Substitutions in a nanobody directed at a Paracoccus Hint domain protein

The target is a Hedgehog/Intein (Hint) domain-containing protein from Paracoccus.

Target sequence: MPCFTAGVRLLTAKGQRPVEKIAVGDLVETADNGLQPVRWVGSRTLDAVDLAAAPELRPIRIARGALGDGLPKRDIMVSPQHRMLVRSAIAQRMFGADEVLVAAKHLVGLAGVSVADDVTEVTYLHLLFDRHEVVFAEGARSETLYVGAEALRSVGEAARAEILALFPQLAQGADTAGARMFLTGRQGRDLAAQHAGVALQ

Starting nanobody, numbered sequentially along the chain: QVQLVESGGGLVQPRGSLRLSCAASGFTSNIFRMSWYRQAPGKEREMVSTIFIIEDIINYSDSVKGRFTISRDNAKNTVYLHMNSLKPEDTAVYYCNARLDSDSPWGQGTQVTVSS

Structure prediction before any mutation:
């Protein structure tokens, strides 16, 4: 489930704002569609007991500059399944697309990208828009929650009812387009390995 | 108000089996984790097994791996702990715990006693 951690700042109409302070209706800058209103916000806090019981839910730390061009401008943490946009000539050769979305856990092969084993509590937040968007997290391009089966599966009954009121087509199994090509786990790890010593972007 | 009700505890012989149940009711937000803990006299409460509902991630403590199985019934909001090959050291009060957005309620506990 693609989530930012509390404290990560997104570019909005009002400048950089911590993701936990972004509300439904707030305008967030997107790479493809300008300012877009947030339609839904979900959050979940995992404590030390949760993280010990499910180590695979520990956040991925992406150090300042780890994604190239000095980005992100500060360390960020995201959920393991959260896709970061990677732009690369190597990705063009390997997959036929120079911009791809890669789950953060599959970027751990890059310098400055690691599992945050030192975290004892984390608050995950996800934002839903009318479509799958790319937003700017500490300047790094990053996905939002993908509208579809993943969104419905990642929320409880009350939140599911709210999302279905906003997007009734999801009750009929309608798919939405991803903002970019999604890499598989193998593709993402292969891309990260090819970028050993070669900057992204 | 969230309520967790454990059942299925009792007295059992070594190498015997029990099935514990924990029924959840009265919740208005999502339950994303259900766990079994146990506390023996004079000891700290320890995790036995955990299930993350959305991710379907299951974990067991080393002391119960291969002997205990956690499962759930989605339709009934109930989790089970199937306990096999019971040992005297499994004697404890077994507690159910749920994790919601801002709350982590506990059940009242059910006693499991494995006779020596």
């Amino acid at each position: 489930m693609p989530c930012f951690t509390a404290g990560v700042r997104l570019l909005t109409a009002k400048g950089q704002r911590p993701v936990e302070k972004i509300a439904v209706g707030d305008l967030v800058e997107t790479a493809d569609n300008g300012l877009q209103p947030v339609r839904w916000v979900g959050s979940r806090t995992l404590d030390a007991v949760d993280l010990a019981a499910a180590p695979e839910l520990r956040p991925i730390r992406i150090a300042r500059g780890a994604l190239g061009d000095g980005l992100p401008k500060r360390d960020i943490m995201v959920s393991p399944q959260h896709r970061m946009l990677v732009r690369s000539a190597i990705a063009q050769r390997m997959f036929g697309a120079d911009e791809v979305l890669v789950a953060a856990k599959h970027l751990v092969g890059l310098a400055g990208v690691s599992v945050a084993d030192d975290v004892t509590e984390v608050t995950y937040l996800h934002l839903l828009f009318d479509r799958h968007e790319v937003v700017f997290a500490e300047g790094a391009r990053s996905e939002t929650l993908y509208v579809g089966a993943e969104a419905l599966r990642s929320v409880g009954e009350a939140a599911r009812a709210e999302i279905l009121a906003l997007f009734p087509q999801l009750a009929q199994g309608a798919d939405t387009a991803g903002a970019r090509m999604f890499l598989t786990g193998r593709q993402g790890r292969d891309l990260a390995a090819q970028h050993a010593g070669v900057a992204l972007q | 108000q969230v309520q967790l009700v454990e059942s299925g505890g009792g007295l059992v012989q070594p190498r015997g089996s029990l099935r514990l149940s924990c029924a959840a009711s009265g919740f208005t937000s999502n339950i994303f984790r259900m766990s079994w803990y146990r506390q023996a006299p004079g000891k700290e409460r320890e995790m036995v097994s955990t299930i993350f509902i959305i991710e379907d991630i299951i974990n067991y403590s080393d002391s119960v791996k291969g002997r205990f199985t956690i499962s759930r019934d989605n339709a009934k909001n109930t989790v089970y702990l199937h306990m096999n090959s019971l040992k005297p050291e499994d004697t404890a009060v077994y507690y159910c715990n749920a994790r919601l957005d801002s709350d982590s309620p506990w059940g009242q506990g059910t006693q499991v006693t494995v006779s020596s």

All structures and effects described here are unverified predictions from a structural model.

Trial 1 changes the binder's Ile57 to Arg in CDR2, where the isoleucine rests against target Ala54, Glu56 and Leu57. The substitution is predicted to be unfavorable for binding. The variant has no reliable pose, perhaps because a long, charged side chain fits this largely nonpolar patch poorly.

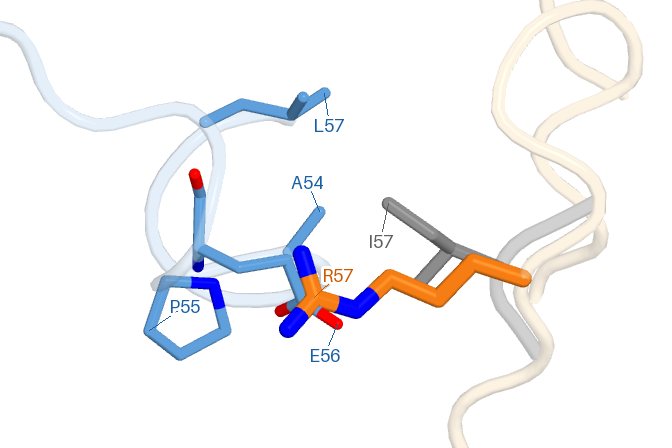
Ile57 to Arg is overlaid on the parent pose near target Ala54, Glu56 and Leu57, with the old side chain gray, the new one orange and target residues blue. In every panel, a dashed line is a polar contact in that particular model; only those that persist from model to model count as bonds in the text.

Trial 2 changes Thr50, a CDR2 residue touching target Ala53, to Tyr. Should the binder carry this substitution, its affinity is expected to fall. No dependable complex emerges, and the ring may be too bulky so close to the target helix.

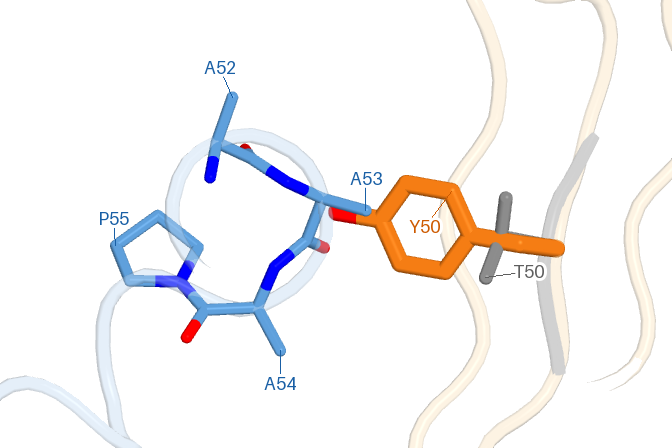
Thr50 to Tyr is overlaid on the parent pose near target Ala52, Ala53 and Ala54.

Trial 3 changes Phe52 to Gly in CDR2, where the ring lies against target Asp50, Ala53, Ala54 and Leu57. The variant is predicted to be less able to bind. It cannot be placed with confidence, plausibly because glycine offers no side chain to cover this surface.

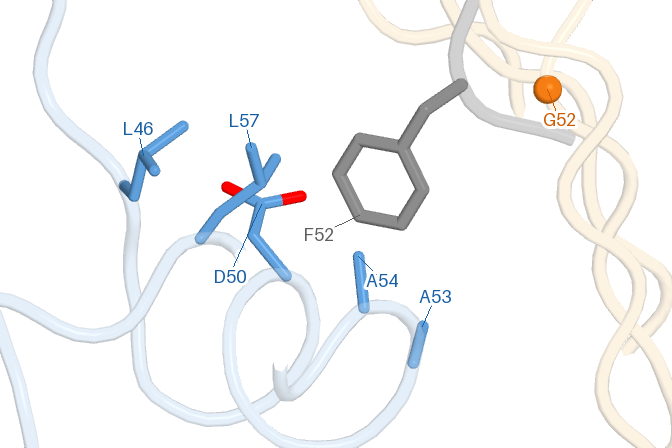
Phe52 to Gly is shown with target Asp50, Ala53, Ala54 and Leu57.

Trial 4 combines Ile54 to Thr in CDR2 with Arg99 to Thr in CDR3. Ile54 touches target Ser154, while Arg99 forms a hydrogen bond to the backbone of target Thr45 and a salt bridge with Asp50. This binder is modelled to engage the target less tightly than the parent sequence does, and its pose is uncertain. Losing the charge pair is a plausible cause, but the two substitutions cannot be separated.

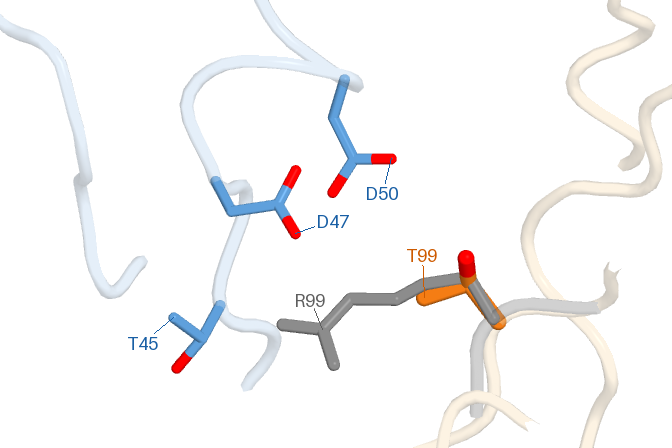
Arg99 to Thr is overlaid on the parent pose near target Thr45, Asp47 and Asp50.

Trial 5 changes Asp101, a CDR3 residue that only grazes target Ser43, to Asn. Predicted affinity is greatly improved, and the variant becomes the parent sequence. Asn101 forms hydrogen bonds to the backbone of target Ser43 and Thr45. An amide can donate hydrogen bonds where a carboxylate cannot, which probably suits this strand. Elsewhere, binder Phe32 gains contact with target Asp50, and binder Asn30 loses contact with target Gly156.

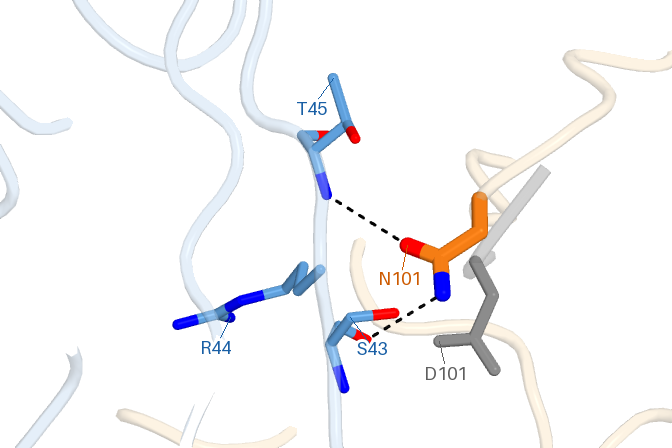
Asp101 to Asn is shown with target Ser43, Arg44 and Thr45.

Trial 6 pairs Ile57 to Phe with Asn101 to Leu. Ile57 lies against target Ala54, Glu56 and Leu57, and Asn101 bonds to the target strand. The pair is predicted to be highly unfavorable for binding and yields no reliable pose. Leucine cannot replace the amide's hydrogen bonds and phenylalanine may crowd the helix, though neither effect is isolated.

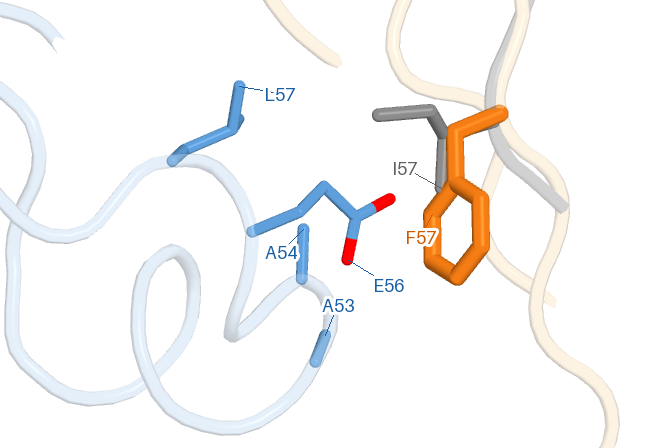
Ile57 to Phe is shown with target Ala53, Ala54, Glu56 and Leu57.

Trial 7 combines Ile58 to Thr in CDR2 with Arg99 to Lys. Ile58 has no lasting target contact, while Arg99 now bonds to the backbone of target Thr45 and pairs with both Asp47 and Asp50. Should the binder carry both substitutions, its affinity is expected to rise, and both are carried forward. Lys99 keeps the arginine's contacts, and Thr58 stays clear of the target. Binder Asn30 gains contact with target Gly156 and hydrogen bonds to the backbone of Val155 and Glu157, while binder Phe32 leaves target Leu46 and Asp50. The contacts do not reveal which substitution is responsible.

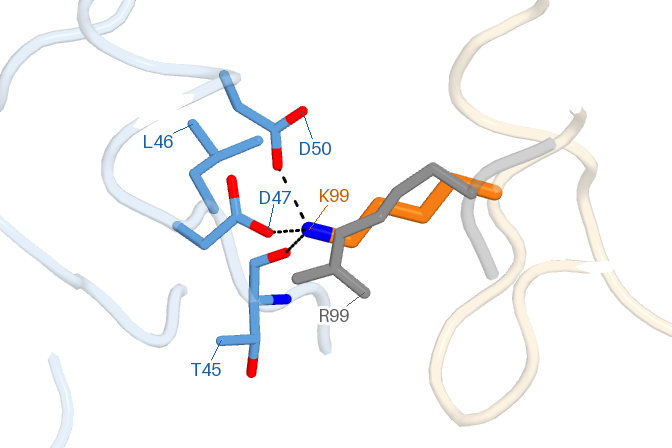
Arg99 to Lys is shown with target Thr45, Asp47 and Asp50.

Trial 8 changes Asn30 to Tyr in CDR1. The asparagine touches target Gly156 and bonds to the backbone of Val155, Glu157 and Ala158. The variant is predicted to be less able to bind. The pose shifts, Tyr30 settles against target His126 and Val155, and binder Ile54 loses contact with target Gly156. The ring's packing apparently fails to make up for the lost hydrogen bonds.

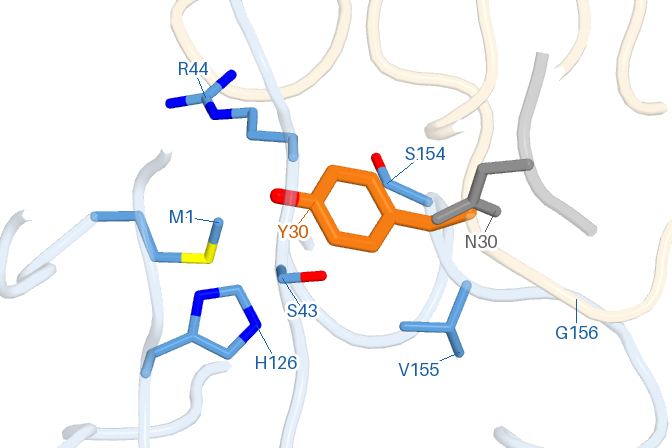
Asn30 to Tyr is shown with target His126, Ser154, Val155 and Gly156.

Trial 9 changes Phe32, a CDR1 residue lying against target Arg44, to Tyr. This binder is modelled to engage the target about as tightly as the parent sequence does, and Phe32 is retained. Tyr32 makes the same contact, suggesting that either ring serves.

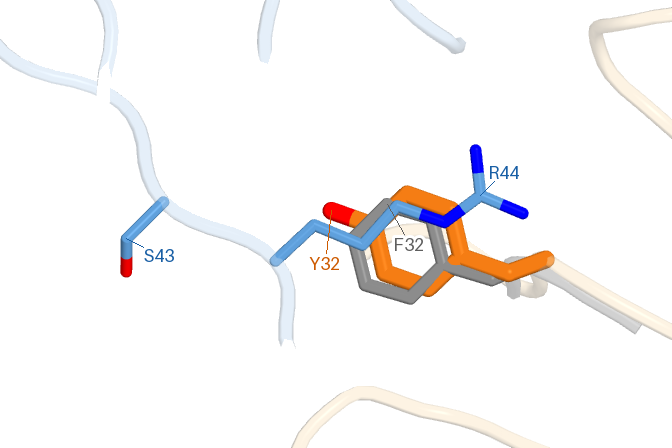
Phe32 to Tyr is shown with target Ser43 and Arg44.

Trial 10 changes Phe52 to Leu, replacing the ring that covers target Asp50, Ala53, Ala54 and Leu57. Predicted affinity is greatly improved, and Leu52 enters the parent sequence. Leucine touches only Asp50 and Ala53, but binder Arg33 gains a salt bridge with target Asp47 and packing against Val49 and Asp50. Binder Ile57 draws away from target Glu56 and Leu57, and binder Asn59 loses its hydrogen bond to target Ala53. A smaller hydrophobic side chain may let the helix seat better while preserving packing that glycine could not supply.

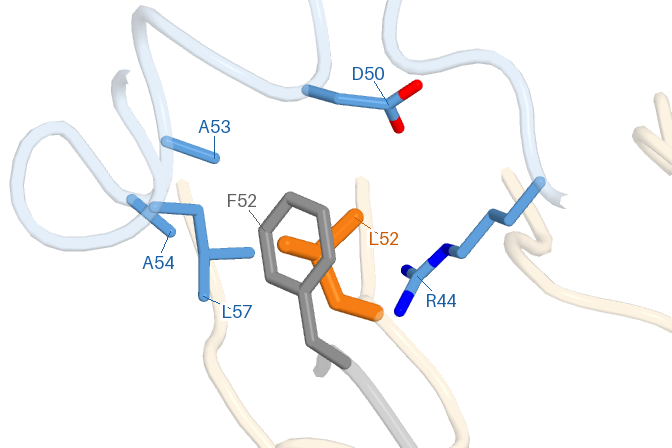
Phe52 to Leu is shown with target Asp50, Ala53, Ala54 and Leu57.

Trial 11 changes Arg33 to Thr in CDR1. The arginine pairs with target Asp47 and Asp50 and rests against Val49 and Asp50. The substitution is predicted to be roughly neutral for binding and is not kept. Thr33 forms a hydrogen bond to Asp50, and binder Thr50 gains contact with target Val49. These may offset the lost salt bridges, along with the loss of binder Leu52's packing and Lys99's bond to target Thr45.

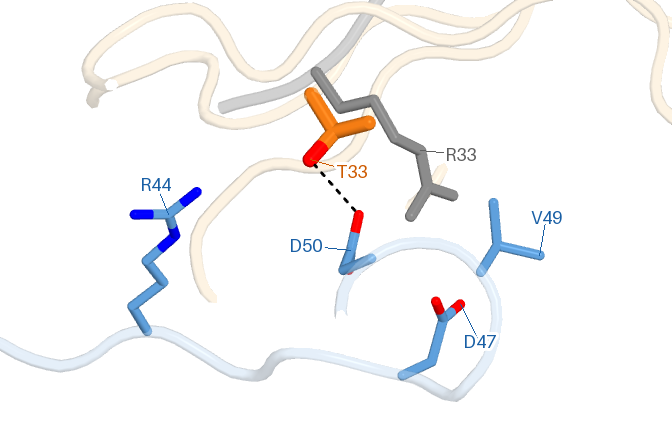
Arg33 to Thr is shown with target Asp47, Val49 and Asp50.

Trial 12 revisits Phe32 to Tyr in the Leu52 background, where the ring still lies against target Arg44. Should the binder carry it, affinity is expected to hold roughly steady, so Phe32 stays. Tyr32 keeps the Arg44 contact and adds a hydrogen bond to the backbone of target Ser43, which may merely replace one to water.

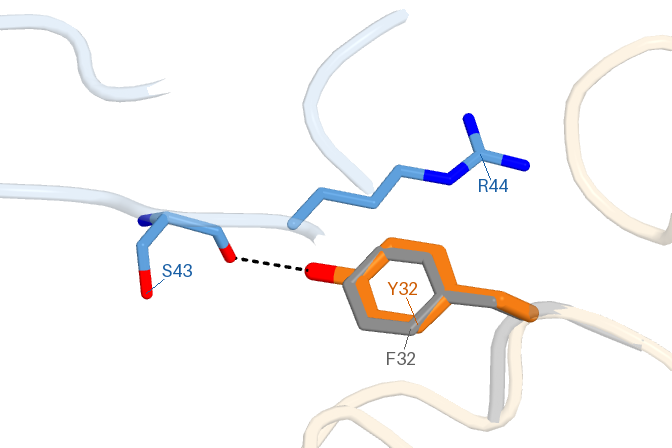
Phe32 to Tyr is shown with target Ser43 and Arg44.

Trial 13 combines Ile57 to Asn with Asn59 to Leu in CDR2. Ile57 now only brushes target Ala53, Ala54 and Glu56, while Asn59 touches Ala53. The variant is predicted to be better able to bind and becomes the parent sequence. Asn57 contacts Ala53 and Ala54 and forms hydrogen bonds to Glu56 and the Ala53 backbone, while Leu59 covers target Ala52 and Ala53. The exchange plausibly puts an amide beside polar partners and a hydrophobic group over the alanines, though neither substitution can be credited alone.

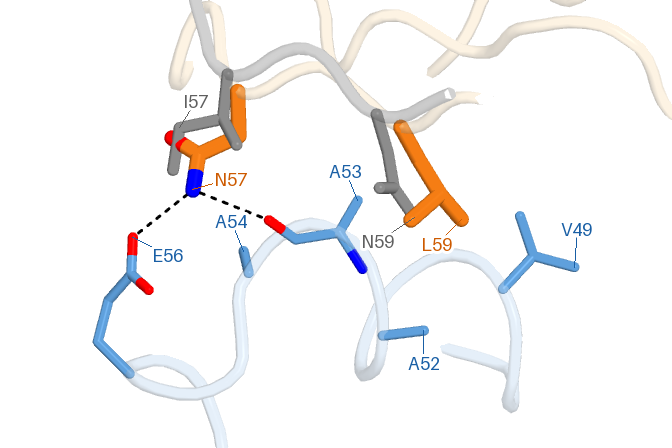
Ile57 to Asn and Asn59 to Leu are shown with target Ala52, Ala53, Ala54 and Glu56.

Trial 14 changes Leu52, which sits against target Asp50 and Ala53, to Ile. This binder is modelled to engage the target less tightly than the parent sequence does. Ile52 touches the same residues, so the contacts do not explain the result, although branching nearer the backbone may fit less well.

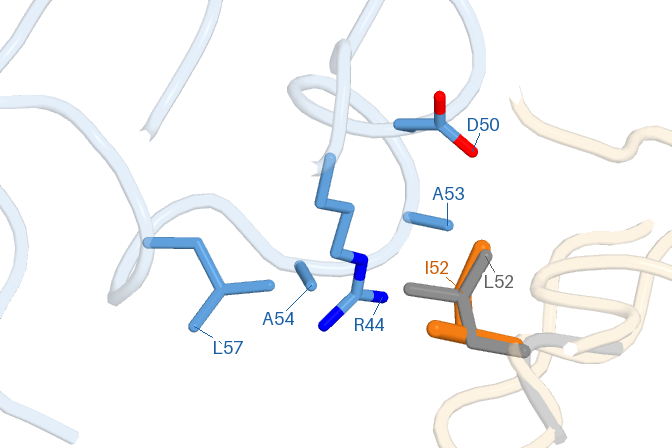
Leu52 to Ile is shown with target Asp50, Ala53, Ala54 and Leu57.

Trial 15 pairs Ser29 to Thr in CDR1 with Thr50 to Asp. Ser29 only grazes target Ala158, and Thr50 now rests against target Val49. Predicted affinity is greatly reduced, and no dependable pose is found. A carboxylate beside a valine, facing an acidic helix, is a likely cause, but a contribution from Thr29 cannot be excluded.

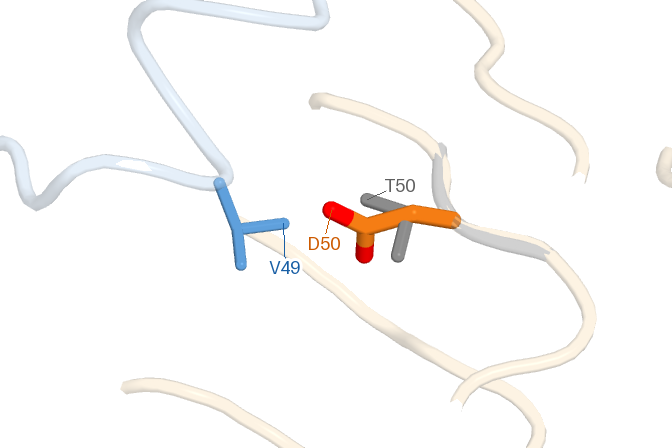
Thr50 to Asp is overlaid on the parent pose near target Val49.

The best design overall comes from trial 13 and carries Phe52 to Leu, Ile57 to Asn, Ile58 to Thr, Asn59 to Leu, Arg99 to Lys and Asp101 to Asn. It has a confidently modelled interface and is predicted to bind far better than the starting nanobody.

Final sequence: QVQLVESGGGLVQPRGSLRLSCAASGFTSNIFRMSWYRQAPGKEREMVSTILIIEDNTLYSDSVKGRFTISRDNAKNTVYLHMNSLKPEDTAVYYCNAKLNSDSPWGQGTQVTVSS

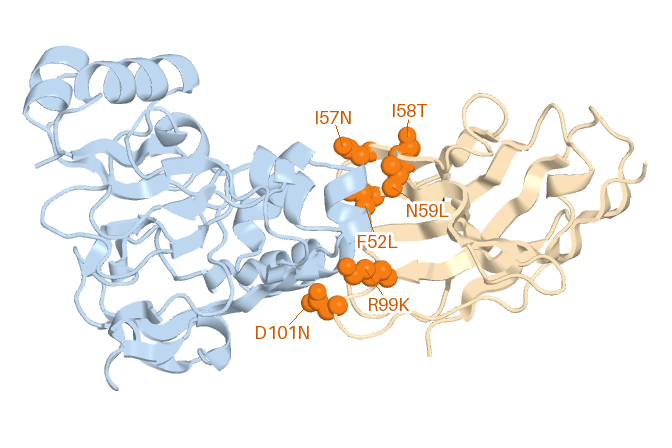
The final complex is shown with the target pale blue, the binder pale orange and the side chains that differ from the start as orange spheres.

The predictions favor small amides where the target exposes backbone: binder Asn101 at the Ser43 strand and Asn30 at Val155, Glu157 and Ala158. Along the target helix containing Val49, Ala52 and Ala53, they favor Thr50 and Leu52, with Asn57 and Leu59 as a pair. Target Asp47 and Asp50 are met by binder Lys99 and Arg33, although threonine is tolerated at 33. Target Arg44 takes either aromatic ring at binder position 32 and a salt bridge from Glu55, which is never varied. The predictions argue against tyrosine at binder positions 30 and 50, arginine at 57, aspartate at 101, and glycine, isoleucine or phenylalanine in place of Leu52. Asp50, Phe57, Thr99 and Leu101 in the binder also warrant caution, though each is tested only alongside another substitution.